The target was a bacterial HTH arsR-type domain-containing protein.

Target sequence: MTKKIAKSSKQTKEIYQRNAEIYKLLANPIRLEILDILKDREVSLDELSERVGIRKPNTSQHLAILRYLKVVTVRKEGQKAFYKIVDKRITEPSKILQKLWGNKSF

Starting minibinder sequence: GEEELRELMRAFARSSVEVHRILLARAKPEFREAAREEGGEATPEEEEAFEAALAGMFRQAFQQQIAEFPPEVREGLVAFMEEAMAEQ

Here is the predicted structure of the unmutated complex.
């Protein structure tokens, strides 16, 4: 009983931390752009790097974070990796936010 | 005009809360499974605390996203967000 409570507390902390990082996802424009590109279809690392305009190692680092957060999945085909968004509804707030910033009323 | 701005504000707030709900729905089974793997069960009080903590993190992230809007816009966005949160 008591030992498992202590271990459960440690593992619960990791669950809190992992899920807290997802909520911070919306504050990183590069990761949001990657998710927007992925909303309609699978995309290769090479294409993502080109479209986001950053080098492949940096793009791969962002994708590793998104994979860890379980908001993208990867499918391997030989030496190539293809990425897919888990739930495209995650991209909806950022699209609307862009429209808000485009509104000239302020 | 003003109506279009308000509609965009409401839409942003509601879609943001929807994402929070999706993520929370994913996180709750993970939380329960971790408790079971350690030989126990998550109590209702523990699940409520978990949900509240994630809601707090969502609110903080929401505030960060809107921080650079004018104060009246920020106040309206927060009001729409809290309205949407309360509907659950």
């Amino acid at each position: 009983m008591t030992k498992k409570i202590a271990k459960s507390s440690k593992q619960t902390k990791e669950i809190y931390q992992r899920n807290a990082e997802i909520y911070k996802l919306l504050a990183n424009p590069i990761r949001l752009e990657i998710l927007d590109i992925l909303k309609d279809r699978e995309v290769s690392l090479d294409e993502l790097s080109e479209r986001v305009g950053i080098r492949k190692p940096n793009t791969s680092q962002h994708l590793a974070i998104l994979r860890y957060l379980k908001v993208v999945t990867v499918r391997k085909e030989g030496q190539k990796a293809f990425y897919k968004i888990v739930d495209k509804r995650i991209t909806e707030p950022s699209k609307i936010l862009q429209k808000l910033w485009g509104n000239k009323s302020f | 005009g003003e109506e279009e701005l308000r509609e965009l504000m409401r839409a942003f707030a509601r879609s943001s809360v929807e994402v929070h709900r999706i993520l929370l729905a994913r996180a709750k089974p993970e939380f329960r499974e971790a408790a079971r793997e350690e030989g126990g069960e998550a109590t209702p009080e523990e699940e409520e605390a978990f949900e509240a903590a994630l809601a707090g993190m969502f609110r903080q992230a929401f505030q960060q996203q809107i921080a650079e809007f004018p104060p009246e816009v920020r106040e309206g966005l927060v009001a729409f967000m809290e309205e949407a949160m309360a509907e659950q």

All structures and outcomes described here were computed predictions, not laboratory measurements.

The first variant made the change Q64A in the binder's second helix, where the glutamine had only grazed target A27. Following this change, the binder was predicted to bind about as tightly as the starting design, which remained the running best. The alanine made no lasting contact, and the glutamine had probably contributed little.

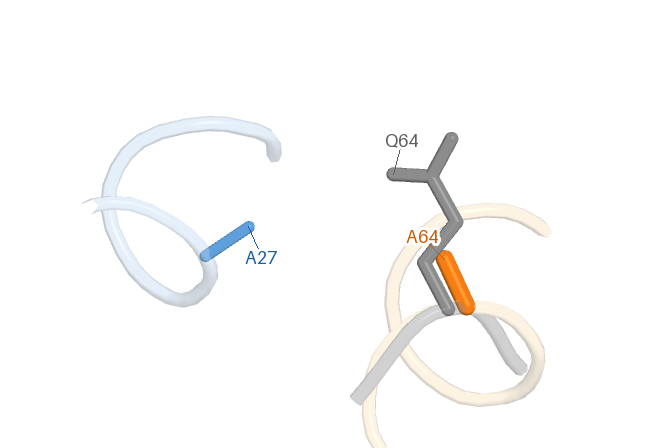
Q64A beside target A27, with the old side chain in gray, the new one in orange and the target residue in blue. Here and below, any dashes link polar atoms that lie close in one sampled model; the text goes by what most predictions agree on, which may be fewer bonds.

In the same helix, A61V replaced an alanine that rested against target Y23. The change was expected to strengthen the complex, and it was carried forward. The valine still met Y23, and its branched side chain may have covered the aromatic ring more fully than a methyl group could. Elsewhere, binder A34 gained contact with target Q11 and T12, while binder S16 left target P93.

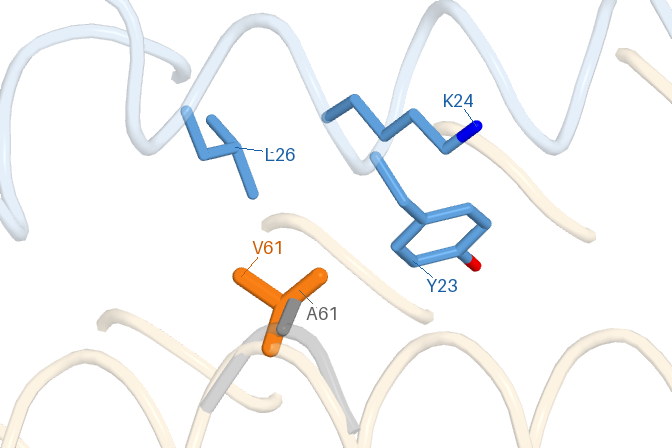
A61V with target Y23, K24 and L26.

A34D and E37Y were made together in the first helix, where A34 lay against target Q11 and T12 and E37 brushed Q11. As a result, predicted affinity fell sharply, and the pair was discarded. The aspartate kept only Q11, and the tyrosine found no stable partner. Binder E38 lost its packing against target S9 and Q11, and binder R26 its hydrogen bond to the backbone of target L69. Either the new charge or the bulky ring could have unsettled this end of the helix.

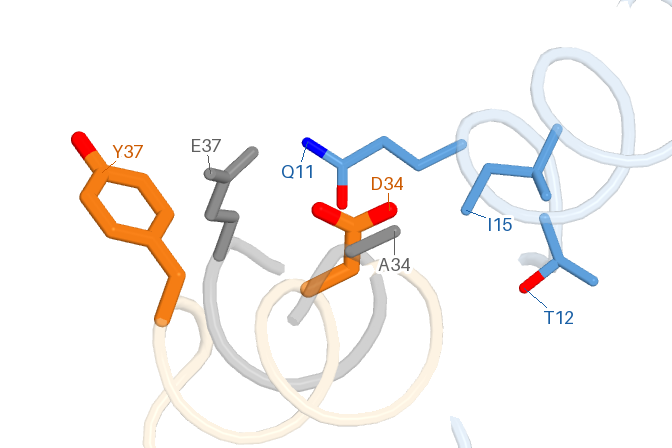
A34D and E37Y with target Q11, T12 and I15.

The next variant combined G1D with E30V. The terminal glycine had made a backbone hydrogen bond to target S105, and E30, in the first helix, had formed salt bridges with target R18 and K70. Set against the running best, this variant was a weaker predicted binder and was not kept. The aspartate hardly reached S105, the valine held no consistent contact, and binder A34 parted from target Q11 and T12. Removing a carboxylate from between basic residues was a plausible cost, although neither change was tested alone.

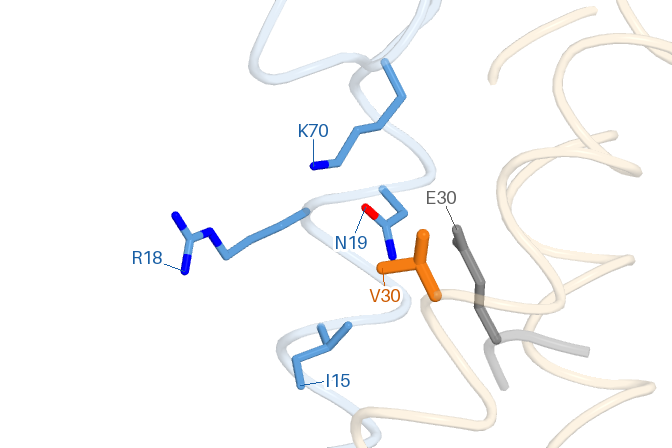
E30V with target I15, R18, N19 and K70.

A27S and A53F altered a first-helix alanine that skimmed target I15 and N19 and a second-helix alanine that sat against target Y16. Adding them was predicted to make binding tighter, and both joined A61V in the running best. S27 remained marginal, whereas F53 spanned target Y16 and A20. Binder F50 gained a backbone hydrogen bond to Y16, and binder E18 lost its salt bridge with target R89. Broader nonpolar coverage by the ring may have helped, but the gain could be assigned only to the pair.

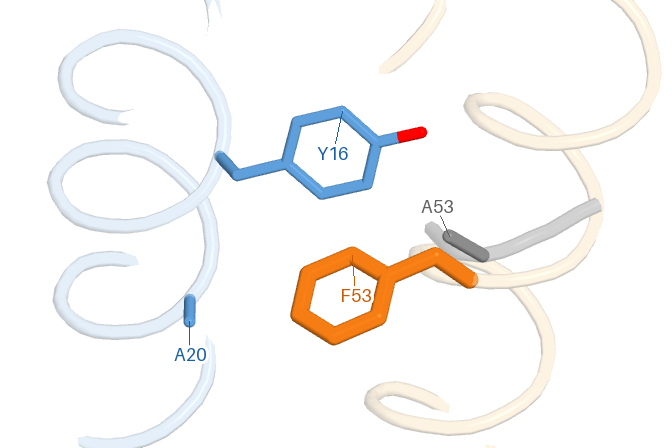
A53F with target Y16 and A20.

S15A and E68G replaced a first-helix serine touching target P93 and a loop glutamate leaning on target W101. Following these changes, the binder was modelled as binding about as tightly as the running best, and neither was retained. The alanine preserved the contact with P93, the glycine scarcely met W101, and binder E38 lost its hydrogen bond to target S9. Neither the serine hydroxyl nor the glutamate side chain appeared essential.

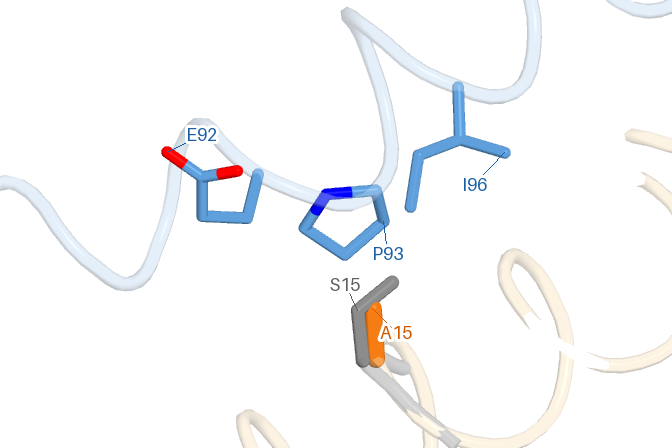
S15A with target E92, P93 and I96.

A34V was then paired with F69L. Binder A34 had contacted target Q11 and T12, and F69, in the loop after the second helix, had nestled against target L97, L100 and W101. The pair was expected to leave the strength of the complex essentially unchanged, and the running best stood. The valine met target Q11 and I15, the leucine met W101 and F106, and binder F31 withdrew from target T12 and Y16. The new nonpolar contacts may have roughly offset those lost.

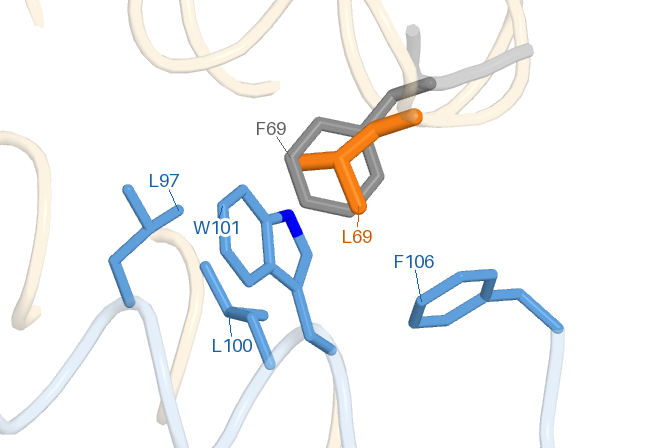
F69L with target L97, L100, W101 and F106.

F12L and L23I both fell in the first helix, where F12 covered target P93, I96 and L97 and L23 lay against target I22 and Y23. As a result of these changes, computed affinity decreased, and they were dropped. Both new side chains kept their predecessors' partners, so the local contacts did not explain the decline. A smaller side chain at position 12, or branching nearer the backbone at position 23, might have fitted the same surface less well.

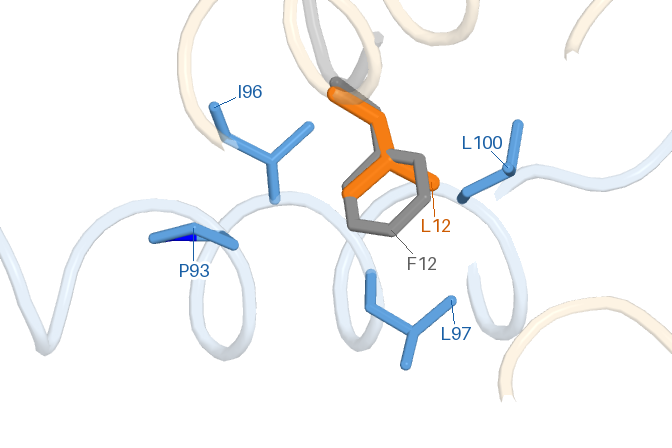
F12L with target P93, I96, L97 and L100.

L23F changed only the leucine that met target I22 and Y23. Compared with the running best, the variant was predicted to be a weaker binder and was set aside. The phenylalanine kept those partners and also reached target L26, V71 and I90. However, binder H20 lost its packing against target Y23, binder E30 its packing against target I15, and binder F50 its backbone hydrogen bond to target Y16. The ring seemed to make room for itself at the expense of the surrounding interface.

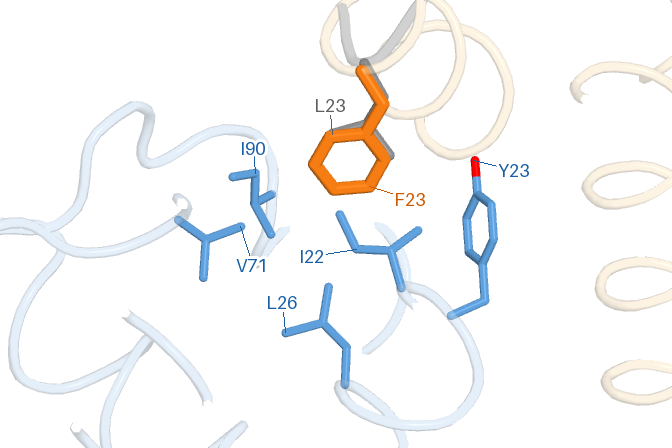
L23F with target I22, Y23, L26, V71 and I90.

V61S exchanged the valine beside target Y23 for a small polar residue. Introducing it made no appreciable difference to predicted binding, and the valine stayed. The serine still touched Y23 and formed a hydrogen bond to its backbone, while binder Q65 traded its hydrogen bond to the backbone of target L26 for contact with target A27. The new polar interaction may have compensated for the smaller nonpolar surface.

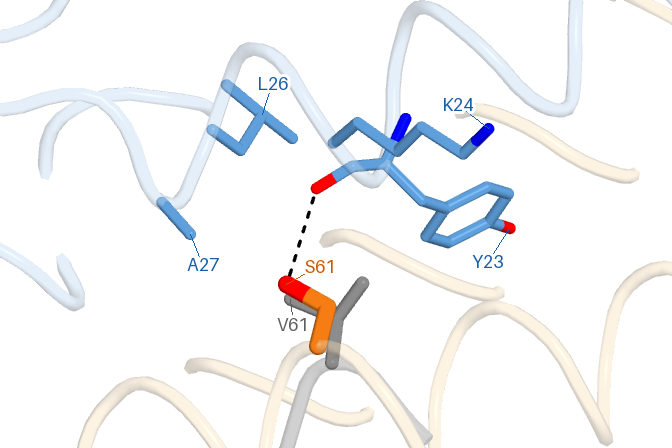
V61S with target Y23, K24, L26 and A27.

F69M replaced the loop phenylalanine that lay against target L97, L100 and W101. Following this change, the binder was expected to hold the target about as tightly as the running best, which was retained. The methionine kept L100 and W101 but not L97, suggesting that a flexible nonpolar chain could stand in for the ring.

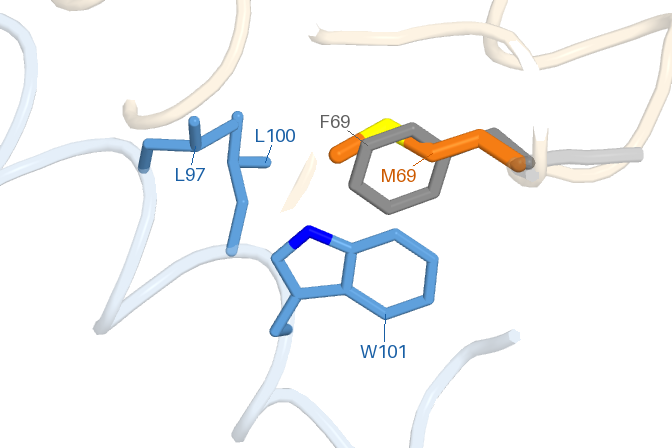
F69M with target L97, L100 and W101.

F69L, now made alone, removed the same ring from target L97, L100 and W101. It was predicted to leave the complex about as strong as before and was not adopted. The leucine again contacted target W101 and F106, and binder L5 lost touch with target N103. This hydrophobic patch appeared to accept several shapes, and the similar outcome with and without A34V implied that the valine had also been roughly neutral.

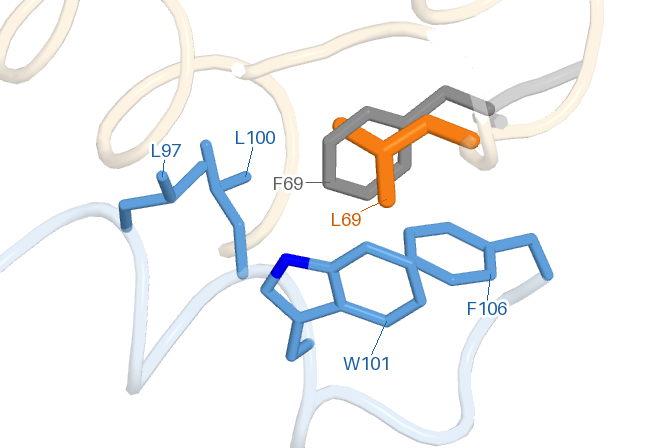
F69L with target L97, L100, W101 and F106.

L23W put a tryptophan in place of the leucine adjoining target I22 and Y23. As a result, modelled affinity dropped steeply, and the leucine was kept. The tryptophan contacted target N19, I22, Y23 and V71 and formed a hydrogen bond to N19. As with L23F, binder E30 left target I15 and binder F50 lost its backbone hydrogen bond to target Y16. The penalty grew from phenylalanine to tryptophan, consistent with a site of limited volume.

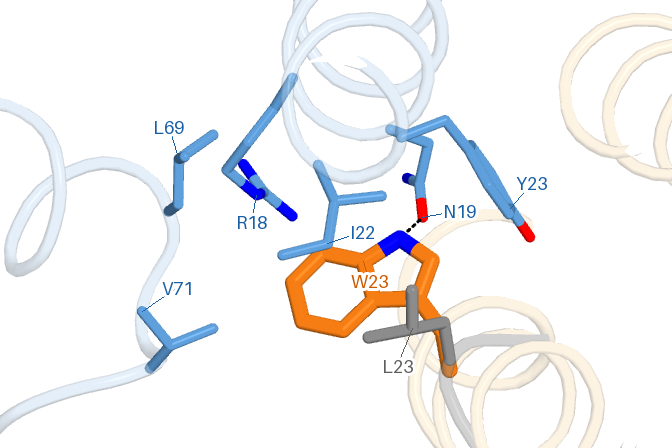
L23W with target R18, N19, I22, Y23, L69 and V71.

A34R and L54Q changed the alanine next to target Q11 and T12 and a second-helix leucine resting on target N19 and Y23. Set against the running best, the variant was computed to be a weaker binder and went no further. The arginine met target Q11 and I15, and the glutamine retained only N19. Binder H20 also lost its packing against Y23, and binder R26 loosened from target L69 and K70. Poorer burial of the tyrosine was one possible cause, but it could not be separated from the effect of the arginine.

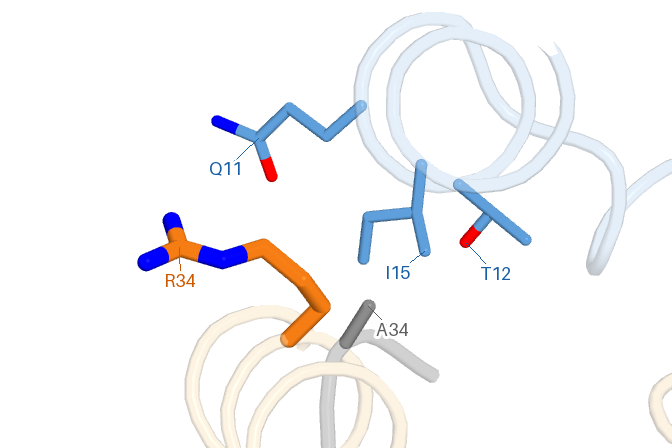
A34R with target Q11, T12 and I15.

S15A was next combined with R26Q in the first helix. The serine had touched target P93, while the arginine had lain along target K70 and formed hydrogen bonds to the backbone of L69 and K70. Adding the pair was expected to make binding weaker, and it was rejected. The alanine contacted target E92 and P93, but the glutamine only brushed K70 and V86. Because S15A had been tolerated alongside E68G, loss of the arginine's reach and hydrogen bonds seemed the likelier cause, though R26Q was never isolated.

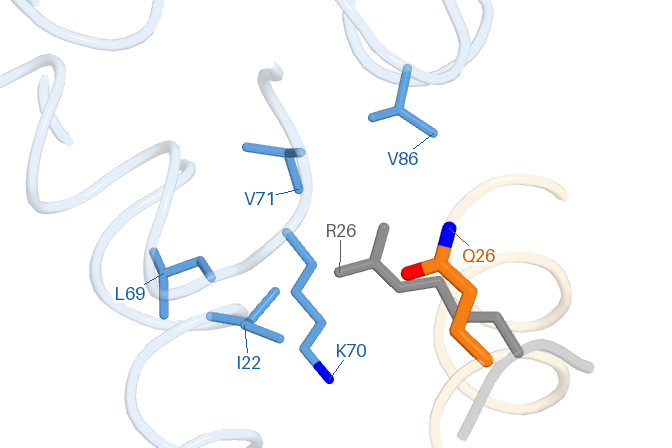
R26Q with target I22, L69, K70, V71 and V86.

K28L and A34I replaced a first-helix lysine with no regular target partner and the alanine against target Q11 and T12. Following these changes, the binder was predicted to bind less tightly, and neither was carried forward. The leucine stayed clear of the target, and the isoleucine touched only target I15. Binder F31 lost target T12 and Y16, and binder E38 its packing against target S9. Added bulk at position 34 may have displaced these neighbors, although an effect of K28L could not be excluded.

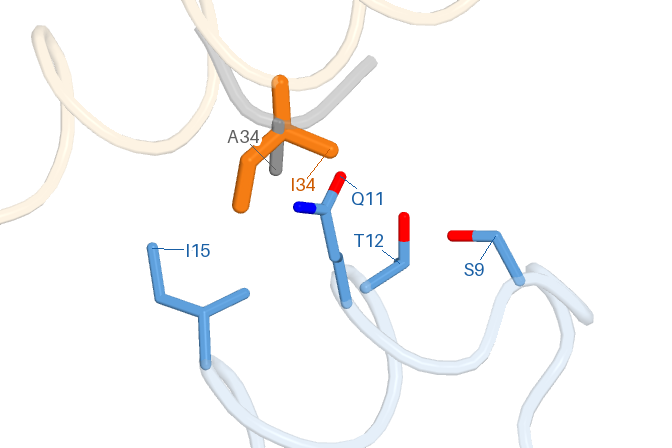
A34I with target S9, Q11, T12 and I15.

E68G, on its own, removed the loop side chain that leaned on target W101. The change was expected to leave the stability of the complex much the same, and the glutamate remained. The glycine made only glancing contact with W101, so the original packing had probably added little.

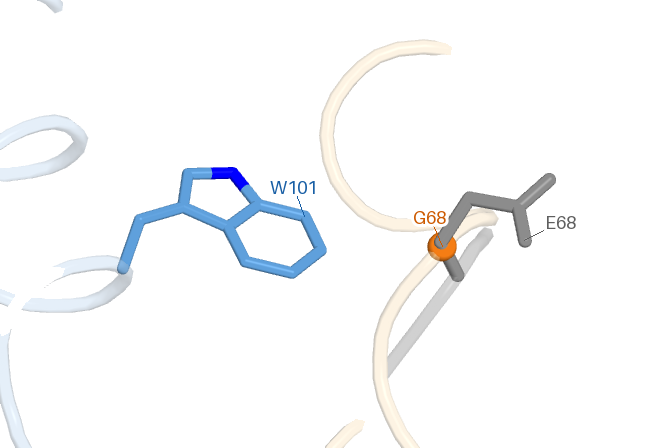
E68G with target W101.

E46D shortened a second-helix glutamate at the fringe of target A6 and Y16. With this change, predicted affinity held roughly level, and the running best was unaltered. The aspartate only grazed Y16, and a substitution that preserved charge at the edge of the interface presumably had little to disturb.

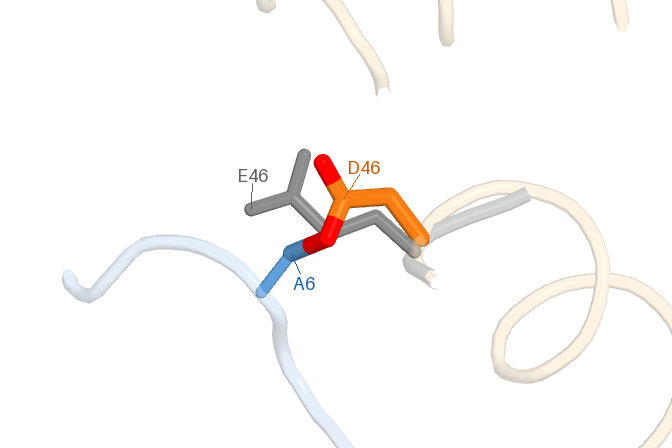
E46D with target A6.

The best design overall carried A27S, A53F and A61V. It was predicted to bind more tightly than the starting design, and its interface was modelled with confidence.

Final sequence: GEEELRELMRAFARSSVEVHRILLARSKPEFREAAREEGGEATPEEEEAFEAFLAGMFRQVFQQQIAEFPPEVREGLVAFMEEAMAEQ

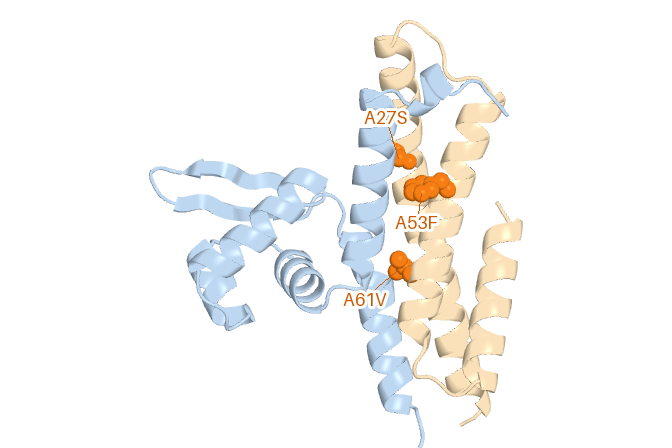
The final complex, with the target in pale blue, the binder in pale orange and the side chains that differ from the start as orange spheres.

Taken together, the predictions favored a binder that laid closely fitting nonpolar side chains over two parts of the target. Along target I15 to K24, these were binder L23, F31, F50, F53, L54, M57, F58 and V61, most of them gathered around target Y23, which also formed a hydrogen bond with binder H20. Valine was preferred to alanine at position 61, with serine about as good, and phenylalanine at position 53 was favored in company with S27. Along target I90 to W101, the surface was covered by binder L8, F12, V19 and F69, the last of which could equally be leucine or methionine. The favored designs also kept long charged side chains nearby, with binder R26 reaching the backbone of target L69 and K70 and binder E30 pairing with target R18 and K70.

The clearest thing to avoid was an aromatic residue at binder position 23, where leucine gave better predicted binding despite touching less of the target. Position 34 appeared safest as alanine or valine, and replacing F12, R26, E30 or L54 looked risky, although the evidence for these came from paired changes. Binder positions 15, 46, 64 and 68 tolerated the smaller residues tried, and the salt bridge from binder E18 to target R89 seemed dispensable. The predictions thus favored added hydrophobic bulk only where it left the neighboring packing and hydrogen bonds largely in place.